# Study questions on a minibinder for a bacterial nuclease-domain protein

The target is the Phage-Barnase-EndoU-ColicinE5/D-RelE like nuclease 3 domain-containing protein, from Bacteria.

Target sequence: MDKLILVACLPEHIAVFLGLETDRRVRIYRSKGLLAHLLKRKHFIAVKYFDFISDIIREPDYAGIGENEIELVKCYKDNIFLCIKFDISKRKYYISTIFDIKQSKIESYCKSGRLTKLTK

Starting binder sequence: SEDREFLREYRDIIVLIVRNLSPRNRRELARVVRRASSPRVRRYALRALRARTAEEAARIIDEGIAQ

Computed backbone of the complex, before any changes:
Amino acid sequence: MDKLILVACLPEHIAVFLGLETDRRVRIYRSKGLLAHLLKRKHFIAVKYFDFISDIIREPDYAGIGENEIELVKCYKDNIFLCIKFDISKRKYYISTIFDIKQSKIESYCKSGRLTKLTK
Amino acid sequence: SEDREFLREYRDIIVLIVRNLSPRNRRELARVVRRASSPRVRRYALRALRARTAEEAARIIDEGIAQ
Repeated sequence: MDKLILVACLPEHIAVFLGLETDRRVRIYRSKGLLAHLLKRKHFIAVKYFDFISDIIREPDYAGIGENEIELVKCYKDNIFLCIKFDISKRKYYISTIFDIKQSKIESYCKSGRLTKLTK
Repeated sequence: SEDREFLREYRDIIVLIVRNLSPRNRRELARVVRRASSPRVRRYALRALRARTAEEAARIIDEGIAQ
């Protein structure tokens, strides 16, 4: 992973909800190669929303903690799932992948408690 | 022909990128394309990524497939 690019800060109320440390801003980064990665993985629906990834971080519709990752969902015409991991060596949060998901999957994650709908 | 197959395979993807992504994000992908070894892929894919419209990008890729 090359040099990281700052994308946006996770809002404080979301960081508190997720149980993250809030005495500093939670900065979310990405690699220069993220777009190429999405294309290689054939995440083409997510690629259509690549210009909006900062907005997904600032105003997600759902948030949760999965297995060692922060999970954000934004519902446009397509539902976009954005995964954030922590790079231990750089001590930075970074977008690991982005893809679309079905509404039924969002509902399943909400029933299991993995995602929570955010009301703001 | 291998180069033509690449252009044919990725035609709709390149058009989608031009239609939906800002010039800044298109330039990030162009940097990756410049490192491709195929002169035909570099020539036509780079031109298409700089197109003003999705229709122009499609015409550029179709030219690369036809030659």

Every structure and every outcome described here is computed; none of these binders has been made or measured in a laboratory.

1. If the binder carried I17M and N20E, would its predicted binding to the target get stronger? No, it is expected to weaken instead, relative to the baseline, which for now is the starting design. Both residues sit on the binder's helix 1, where I17 lies against the target's L39 and N20 against its K48. With the replacements in place, the model gives no placement it trusts, so the new contacts can't be read. Glutamate near a lysine sounds favorable on charge, but the pair doesn't deliver it, and nothing here separates one replacement's effect from the other's. The baseline is unchanged.

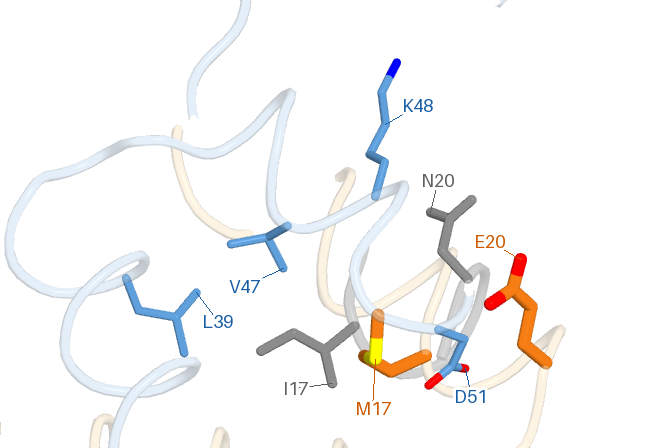
I17M and N20E on the binder, with the target's L39, V47, K48 and D51; the old side chains are gray, the new ones orange and the target's residues blue. Here and below, any dashes link polar atoms that lie close in one sampled model; a bond that most other predictions lack is treated as absent in the text.

2. Estimate whether L21W improves, impairs, or maintains predicted binding. It likely impairs it, and by a large margin. L21 is in the loop after helix 1, and in the baseline it nestles against three target residues: L35, V47 and F50. Tryptophan is also hydrophobic but much bulkier, so a plausible reading is that the space leucine fills can't take it. The model finds no reliable pose for the variant, so that stays an inference. Leucine is kept.

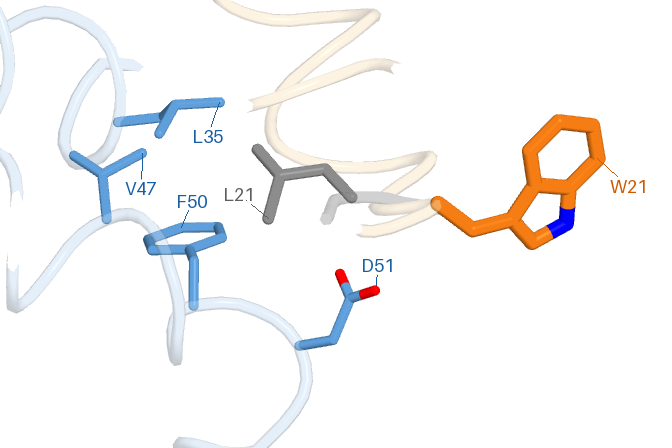
L21W laid onto the earlier design's pose, with the target's L35, V47, F50 and D51.

3. Do N25T and R52A weaken or strengthen predicted binding to the target? They strengthen it, by a plain margin. Residue 25 is on the binder's helix 2, and threonine there keeps both of asparagine's contacts: it rests on the target's F50 and hydrogen-bonds to its D51. Residue 52, in a loop, has no steady contact with the target before or after. The listed contacts therefore don't explain the gain, and it can't be assigned to either replacement. Both T25 and A52 join the baseline.

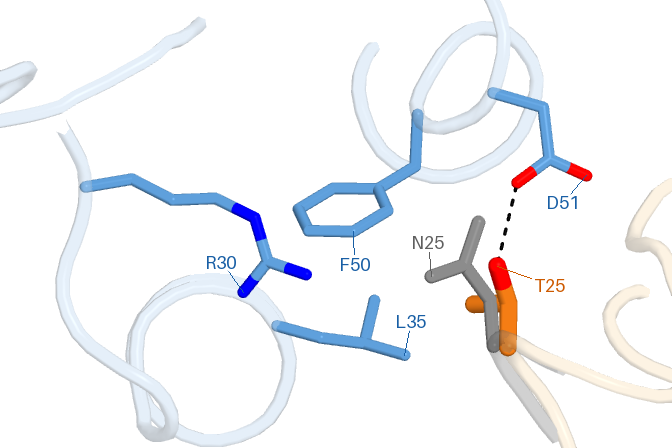
N25T on the binder, with the target's R30, L35, F50 and D51.

4. Could I17T and T25P together boost the binder's predicted affinity for the target? No, they likely reduce it severely. In the baseline, I17 contacts the target's L39, while T25 touches F50 and hydrogen-bonds to D51. Proline's side chain can't form a hydrogen bond, and threonine at 17 is more polar than isoleucine beside a greasy leucine, so either change could plausibly hurt. The variant has no dependable pose, and the round can't divide the blame. Neither replacement is carried forward.

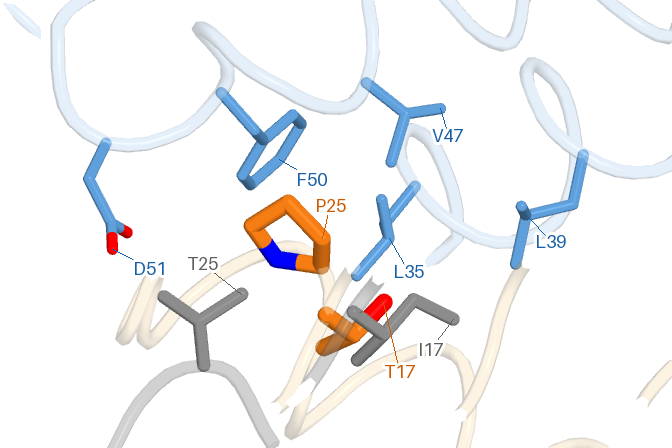
T25P and I17T laid onto the earlier design's pose, with the target's L35, L39, V47, F50 and D51.

5. Do I13L and L16F compromise predicted recognition of the target? No, recognition is essentially unaffected. On helix 1, L13 keeps isoleucine's contact with the target's F44 and adds V47, while F16 stays against K48 as leucine did. Elsewhere the binder's E9 gains a salt bridge with K42 and a contact with F44, and Y10 hydrogen-bonds to the backbone of L39. Against that, I17 loses L39, N20 loses K48 and L21 loses L35. Gains and losses may roughly cancel. With no advantage shown, the baseline keeps I13 and L16.

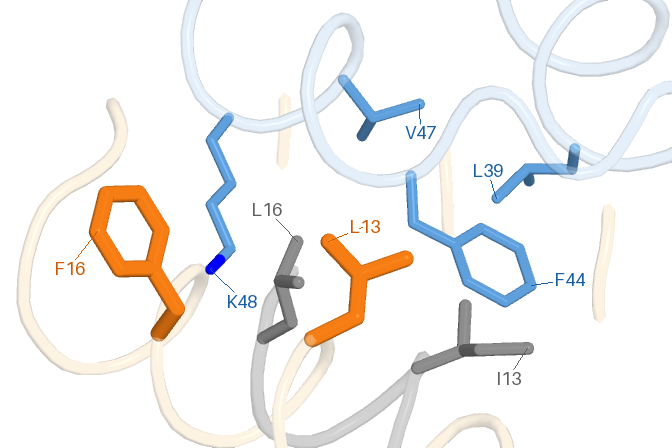
I13L and L16F on the binder, with the target's L39, F44, V47 and K48.

6. If the binder carried L16E and R59A, would its predicted binding get stronger? Yes, it is expected to get plainly stronger. Residue 16 stays against the target's K48, but the neighbor is now an acid rather than a greasy leucine, and opposite charges may suit each other here. Residue 59, on helix 4, has no steady target contact either way. Other contacts also move: Y10 now meets F44, I17 trades L39 for V47, L21 gives up L35 and E28 picks it up. The two replacements aren't tested apart, so the credit stays shared. E16 and A59 enter the baseline.

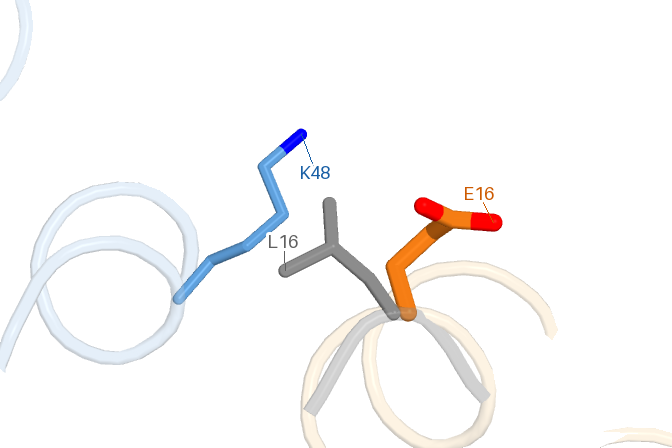
L16E on the binder, with the old binder laid onto the new pose and the target's K48 shown.

7. Estimate whether V32L improves, impairs, or maintains predicted binding. It likely impairs it. V32, on helix 2, sits against the target's A36 and L39; leucine holds both and adds L35. L21 also gains D51 and L29 gains L35, yet N20 lets go of K48 and L21 of V47. The longer side chain may win its own contact at its neighbors' expense. More contact at one position is evidently no guarantee of a better prediction. Valine remains in the baseline.

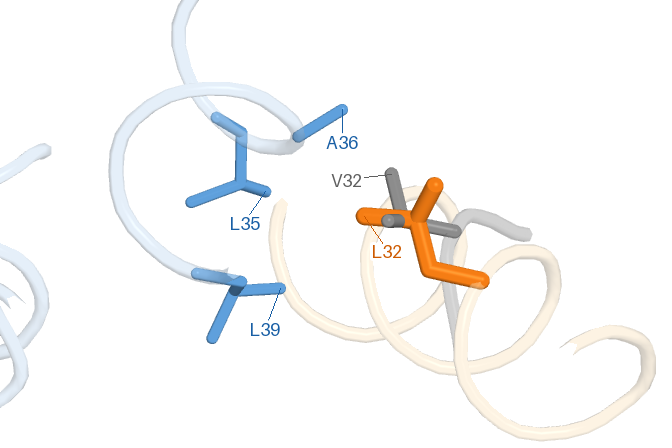
V32L on the binder, with the target's L35, A36 and L39.

8. Do F6M and L21Y weaken or strengthen predicted binding to the target? They weaken it, by a wide margin. F6, near the start of helix 1, makes only a slight contact with the target's F44, whereas L21 is settled against V47 and F50. Tyrosine is larger than leucine and carries a polar hydroxyl, which may sit poorly in that greasy spot. The model offers no trustworthy pose to confirm this, and F6M could share the responsibility. The baseline stands.

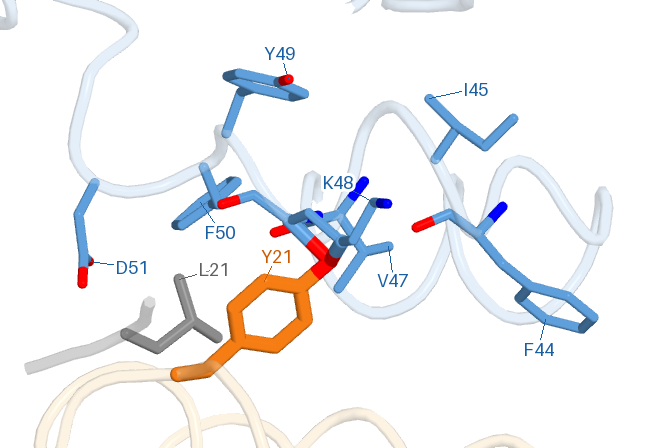
L21Y on the binder, with the target's F44, I45, V47, K48, Y49, F50 and D51.

9. Could I13L on its own boost the binder's predicted affinity? No, it likely reduces it by a large margin. The contact at 13 looks no poorer: leucine keeps the target's F44 and adds V47. Around it, though, N20 loses K48 and L21 swaps V47 for D51. Leucine and isoleucine are equally greasy but differently branched, so shape may matter here. Beside L16F, on an earlier baseline, the same replacement came out level, so its effect seems to depend on its surroundings. I13 is retained.

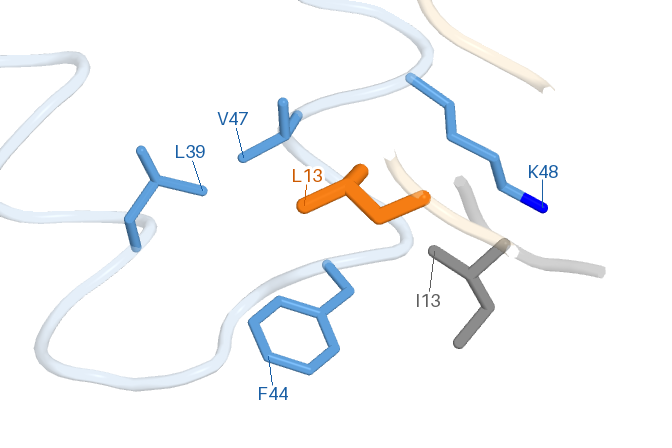
I13L on the binder, with the target's L39, F44, V47 and K48.

10. Do N20W and E28L compromise predicted recognition of the target? Yes, recognition is badly compromised. W20 actually reaches further than asparagine, touching the target's F52 as well as K48. At 28, on helix 2, the change goes the other way: glutamate's salt bridge with R30 disappears, and its packing against L35 shrinks to a slight touch. Leucine has no charge to pair with arginine, so that loss is a reasonable suspect, though the round doesn't isolate it. N20 and E28 both stay.

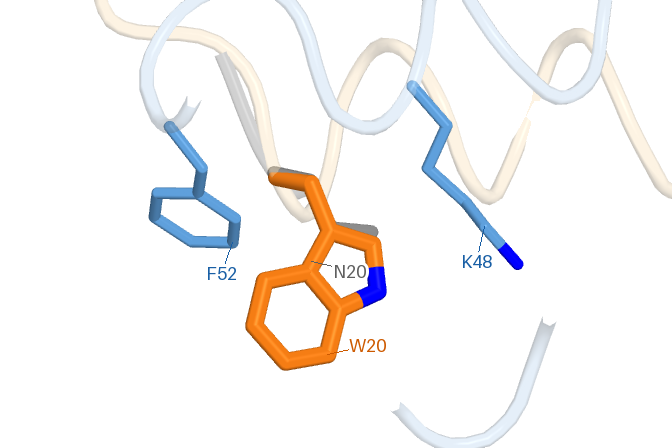
N20W on the binder, with the target's K48 and F52.

11. If the binder carried L21M and E28Q, would its predicted binding get stronger? No, it is expected to weaken greatly. In the baseline, L21 rests on the target's V47 and F50, and E28 pairs with R30 while lying against L35. Glutamine is close to glutamate in size but uncharged, so it can't form that salt bridge. Methionine is still hydrophobic, and whether it contributes to the drop is unknown, because the variant's pose isn't reliable enough to read. Neither replacement is adopted.

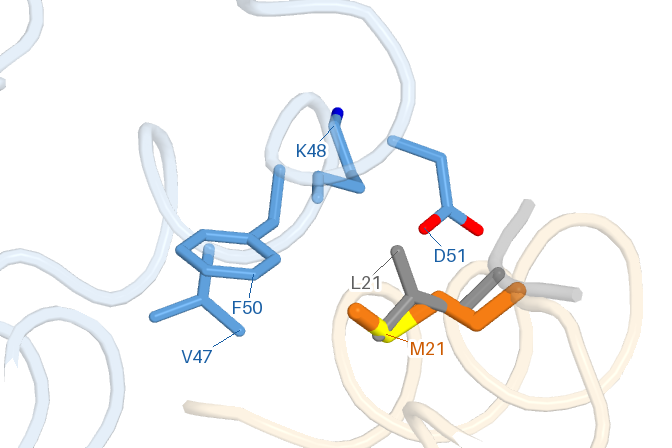
L21M on the binder, with the target's V47, K48, F50 and D51.

12. Estimate whether F6I and Y10I improve, impair, or maintain predicted binding. They likely impair it, and heavily. Both replaced residues are aromatic and face the target's F44, F6 lightly and Y10 more firmly; neither isoleucine keeps a steady contact. L21 gains D51 and L29 gains L35, but N20 loses K48 and L21 loses V47. Losing the grip on F44 probably matters, though which position matters more can't be told. F6 and Y10 are kept.

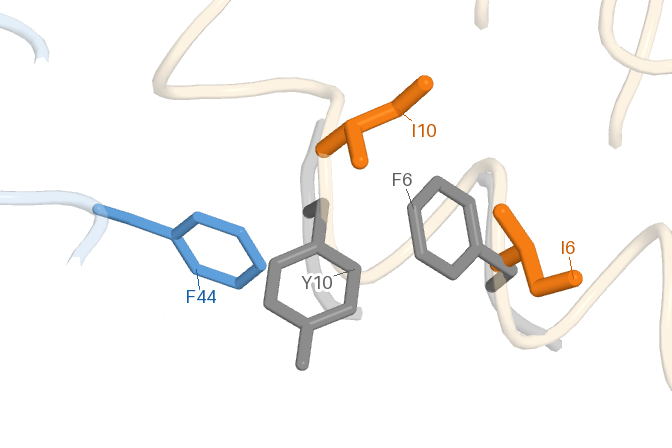
Y10I and F6I on the binder, with the old binder laid onto the new pose and the target's F44 shown.

13. Do I13M and T25N weaken or strengthen predicted binding to the target? They weaken it, again by a wide margin. M13 still lies against the target's F44, and N25, a return to the starting residue, still touches F50 and hydrogen-bonds to D51. The only recorded loss is L21's contact with V47. That seems too little to account for so large a drop, so the cause is left open, as is each replacement's share. The baseline holds on to I13 and T25.

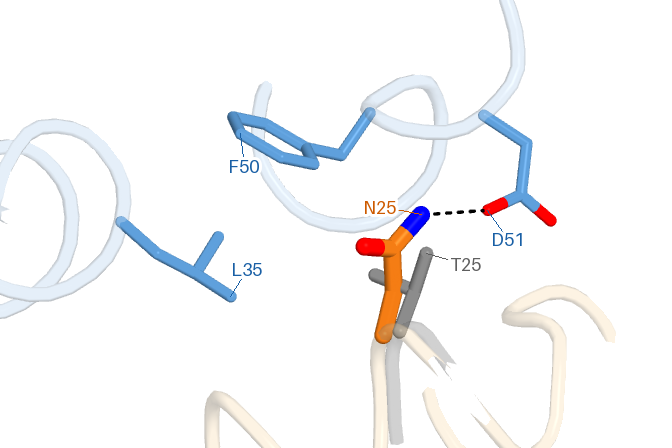
T25N on the binder, with the target's L35, F50 and D51.

14. Could L21K and S22Y boost the binder's predicted affinity? No, they likely reduce it drastically. L21 gives up its contacts with the target's V47 and F50, and S22 gives up two hydrogen bonds to D51, one from its backbone and one from its side chain. Neither new residue finds a steady contact, and the whole binder shifts. I17, N20 and T25 lose contacts too, while E9 gains a salt bridge with K42. A charged lysine is a poor substitute for leucine among greasy neighbors, which may be part of the story. The loop stays as it was.

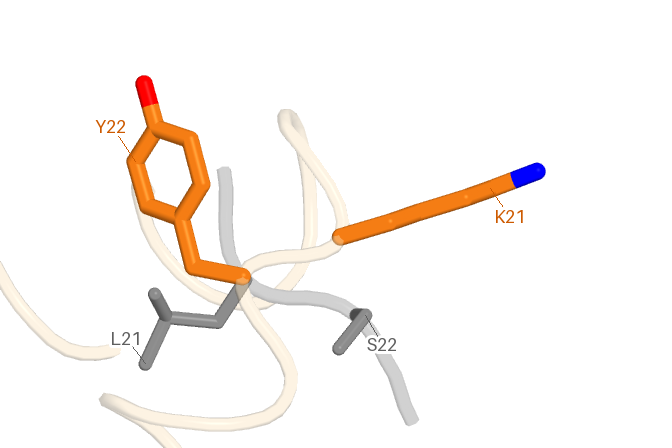
L21K and S22Y on the binder, with the old binder laid onto the new pose and no target residue close enough to be drawn.

15. Does L29D compromise predicted recognition of the target? Yes, severely. L29, on helix 2, meets the target's L39, one greasy side chain against another. Aspartate is shorter and negatively charged, so it has little to offer a leucine, and burying its charge there would probably be costly. This is a single replacement, so the predicted loss belongs to it, even though the variant's pose can't be trusted in detail. Leucine is retained.

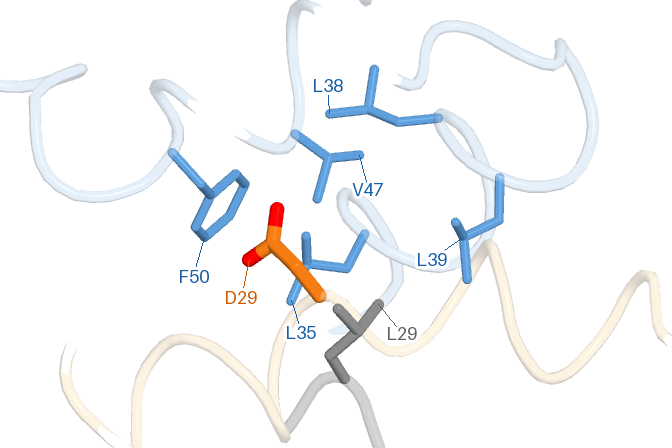
L29D laid onto the earlier design's pose, with the target's L35, L38, L39, V47 and F50.

16. If the binder carried S22P, would its predicted binding get stronger? No, it is expected to weaken by a large margin. S22 holds the target's D51 with hydrogen bonds from both its backbone and its side chain. Proline has no hydroxyl, so the side-chain bond, at least, can't be made. That fits the drop, though the model settles on no firm pose that would show what becomes of the loop. Serine stays.

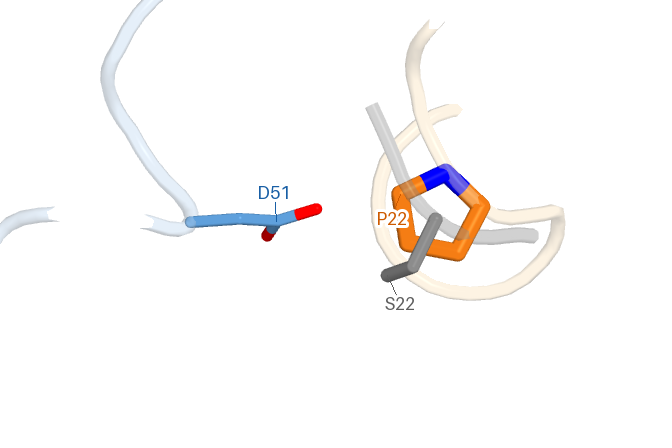
S22P on the binder, with the target's D51.

17. Estimate whether Y10N improves, impairs, or maintains predicted binding. It likely improves it, and by a large margin. N10 still rests on the target's F44, as tyrosine did. Alongside it, F6 now packs properly against F44, and I13 reaches I45. Asparagine is much smaller than tyrosine, which may let its neighbors settle closer. Small size can't be the whole answer, since isoleucine at 10 lost F44 when it came in with F6I. This replacement was made alone, so the gain is its own, and N10 enters the baseline.

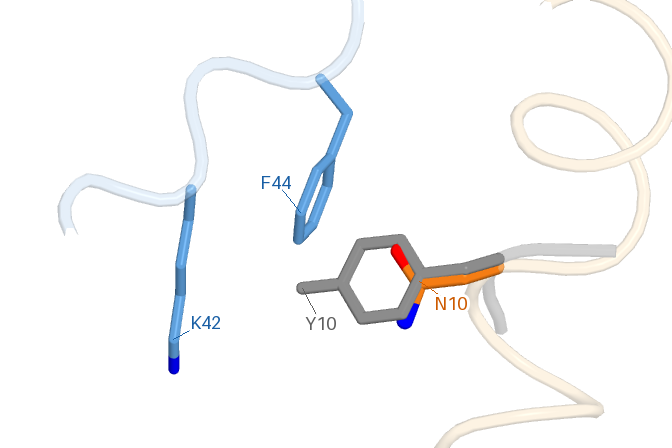
Y10N on the binder, with the target's K42 and F44.

18. Do E2A and I13L weaken or strengthen predicted binding to the target? They weaken it, by a wide margin. Residue 2 has no steady target contact before or after, and L13 touches the same F44 and I45 that isoleucine did. The contacts therefore leave the drop unexplained. It does agree with the earlier round in which I13L, made alone, also fell far behind, but E2A can't be ruled out as a contributor. The baseline is unchanged.

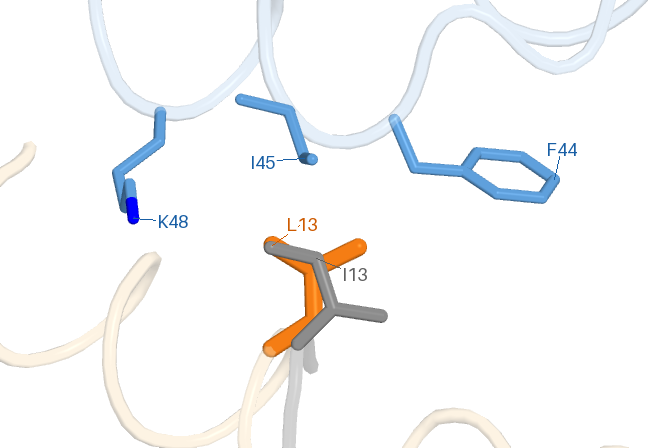
I13L on the binder, with the target's F44, I45 and K48.

The best design overall is therefore the one from round 17, which carries Y10N, L16E, N25T, R52A and R59A. Its predicted binding is far better than the starting design's.

Final binder sequence: SEDREFLRENRDIIVEIVRNLSPRTRRELARVVRRASSPRVRRYALRALRAATAEEAAAIIDEGIAQ

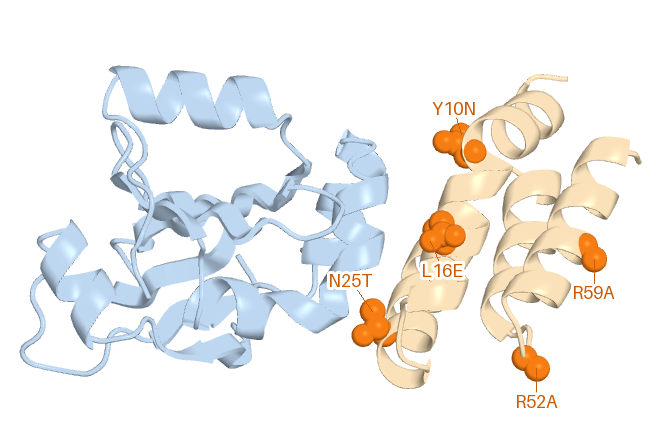
The whole final complex, with the target pale blue, the binder pale orange and the side chains that differ from the start shown as orange spheres.

What does this target want from a binder? The predictions favor a greasy face framed by a few polar anchors. On helix 1, F6 and I13 cover the target's F44, with I13 also reaching I45, and I17 covers V47 and K48. Isoleucine at 13 is best left alone: leucine there was level at best and far worse when tried singly. Position 10 favors a small, polar asparagine over tyrosine. In the loop, L21 meets V47, and tryptophan alone was costly there; tyrosine, methionine and lysine also failed, though always with a partner. On helix 2, L29 and V32 cover L39, with V32 also on A36; avoid a charge at 29 and extra length at 32.

Among the anchors, S22 should keep its hydrogen bonds to D51, and proline is to be avoided there. T25 also bonds to D51 and touches F50, while E28 pairs with R30. Uncharged replacements at 28 did badly, but never alone. An acid at 16 beside K48 looks favorable, though it arrived together with R59A, and the acid tried at 20, near the same lysine, came with I17M in a losing pair. Finally, contact counts mislead: some variants kept or gained contacts and were still predicted to bind far worse.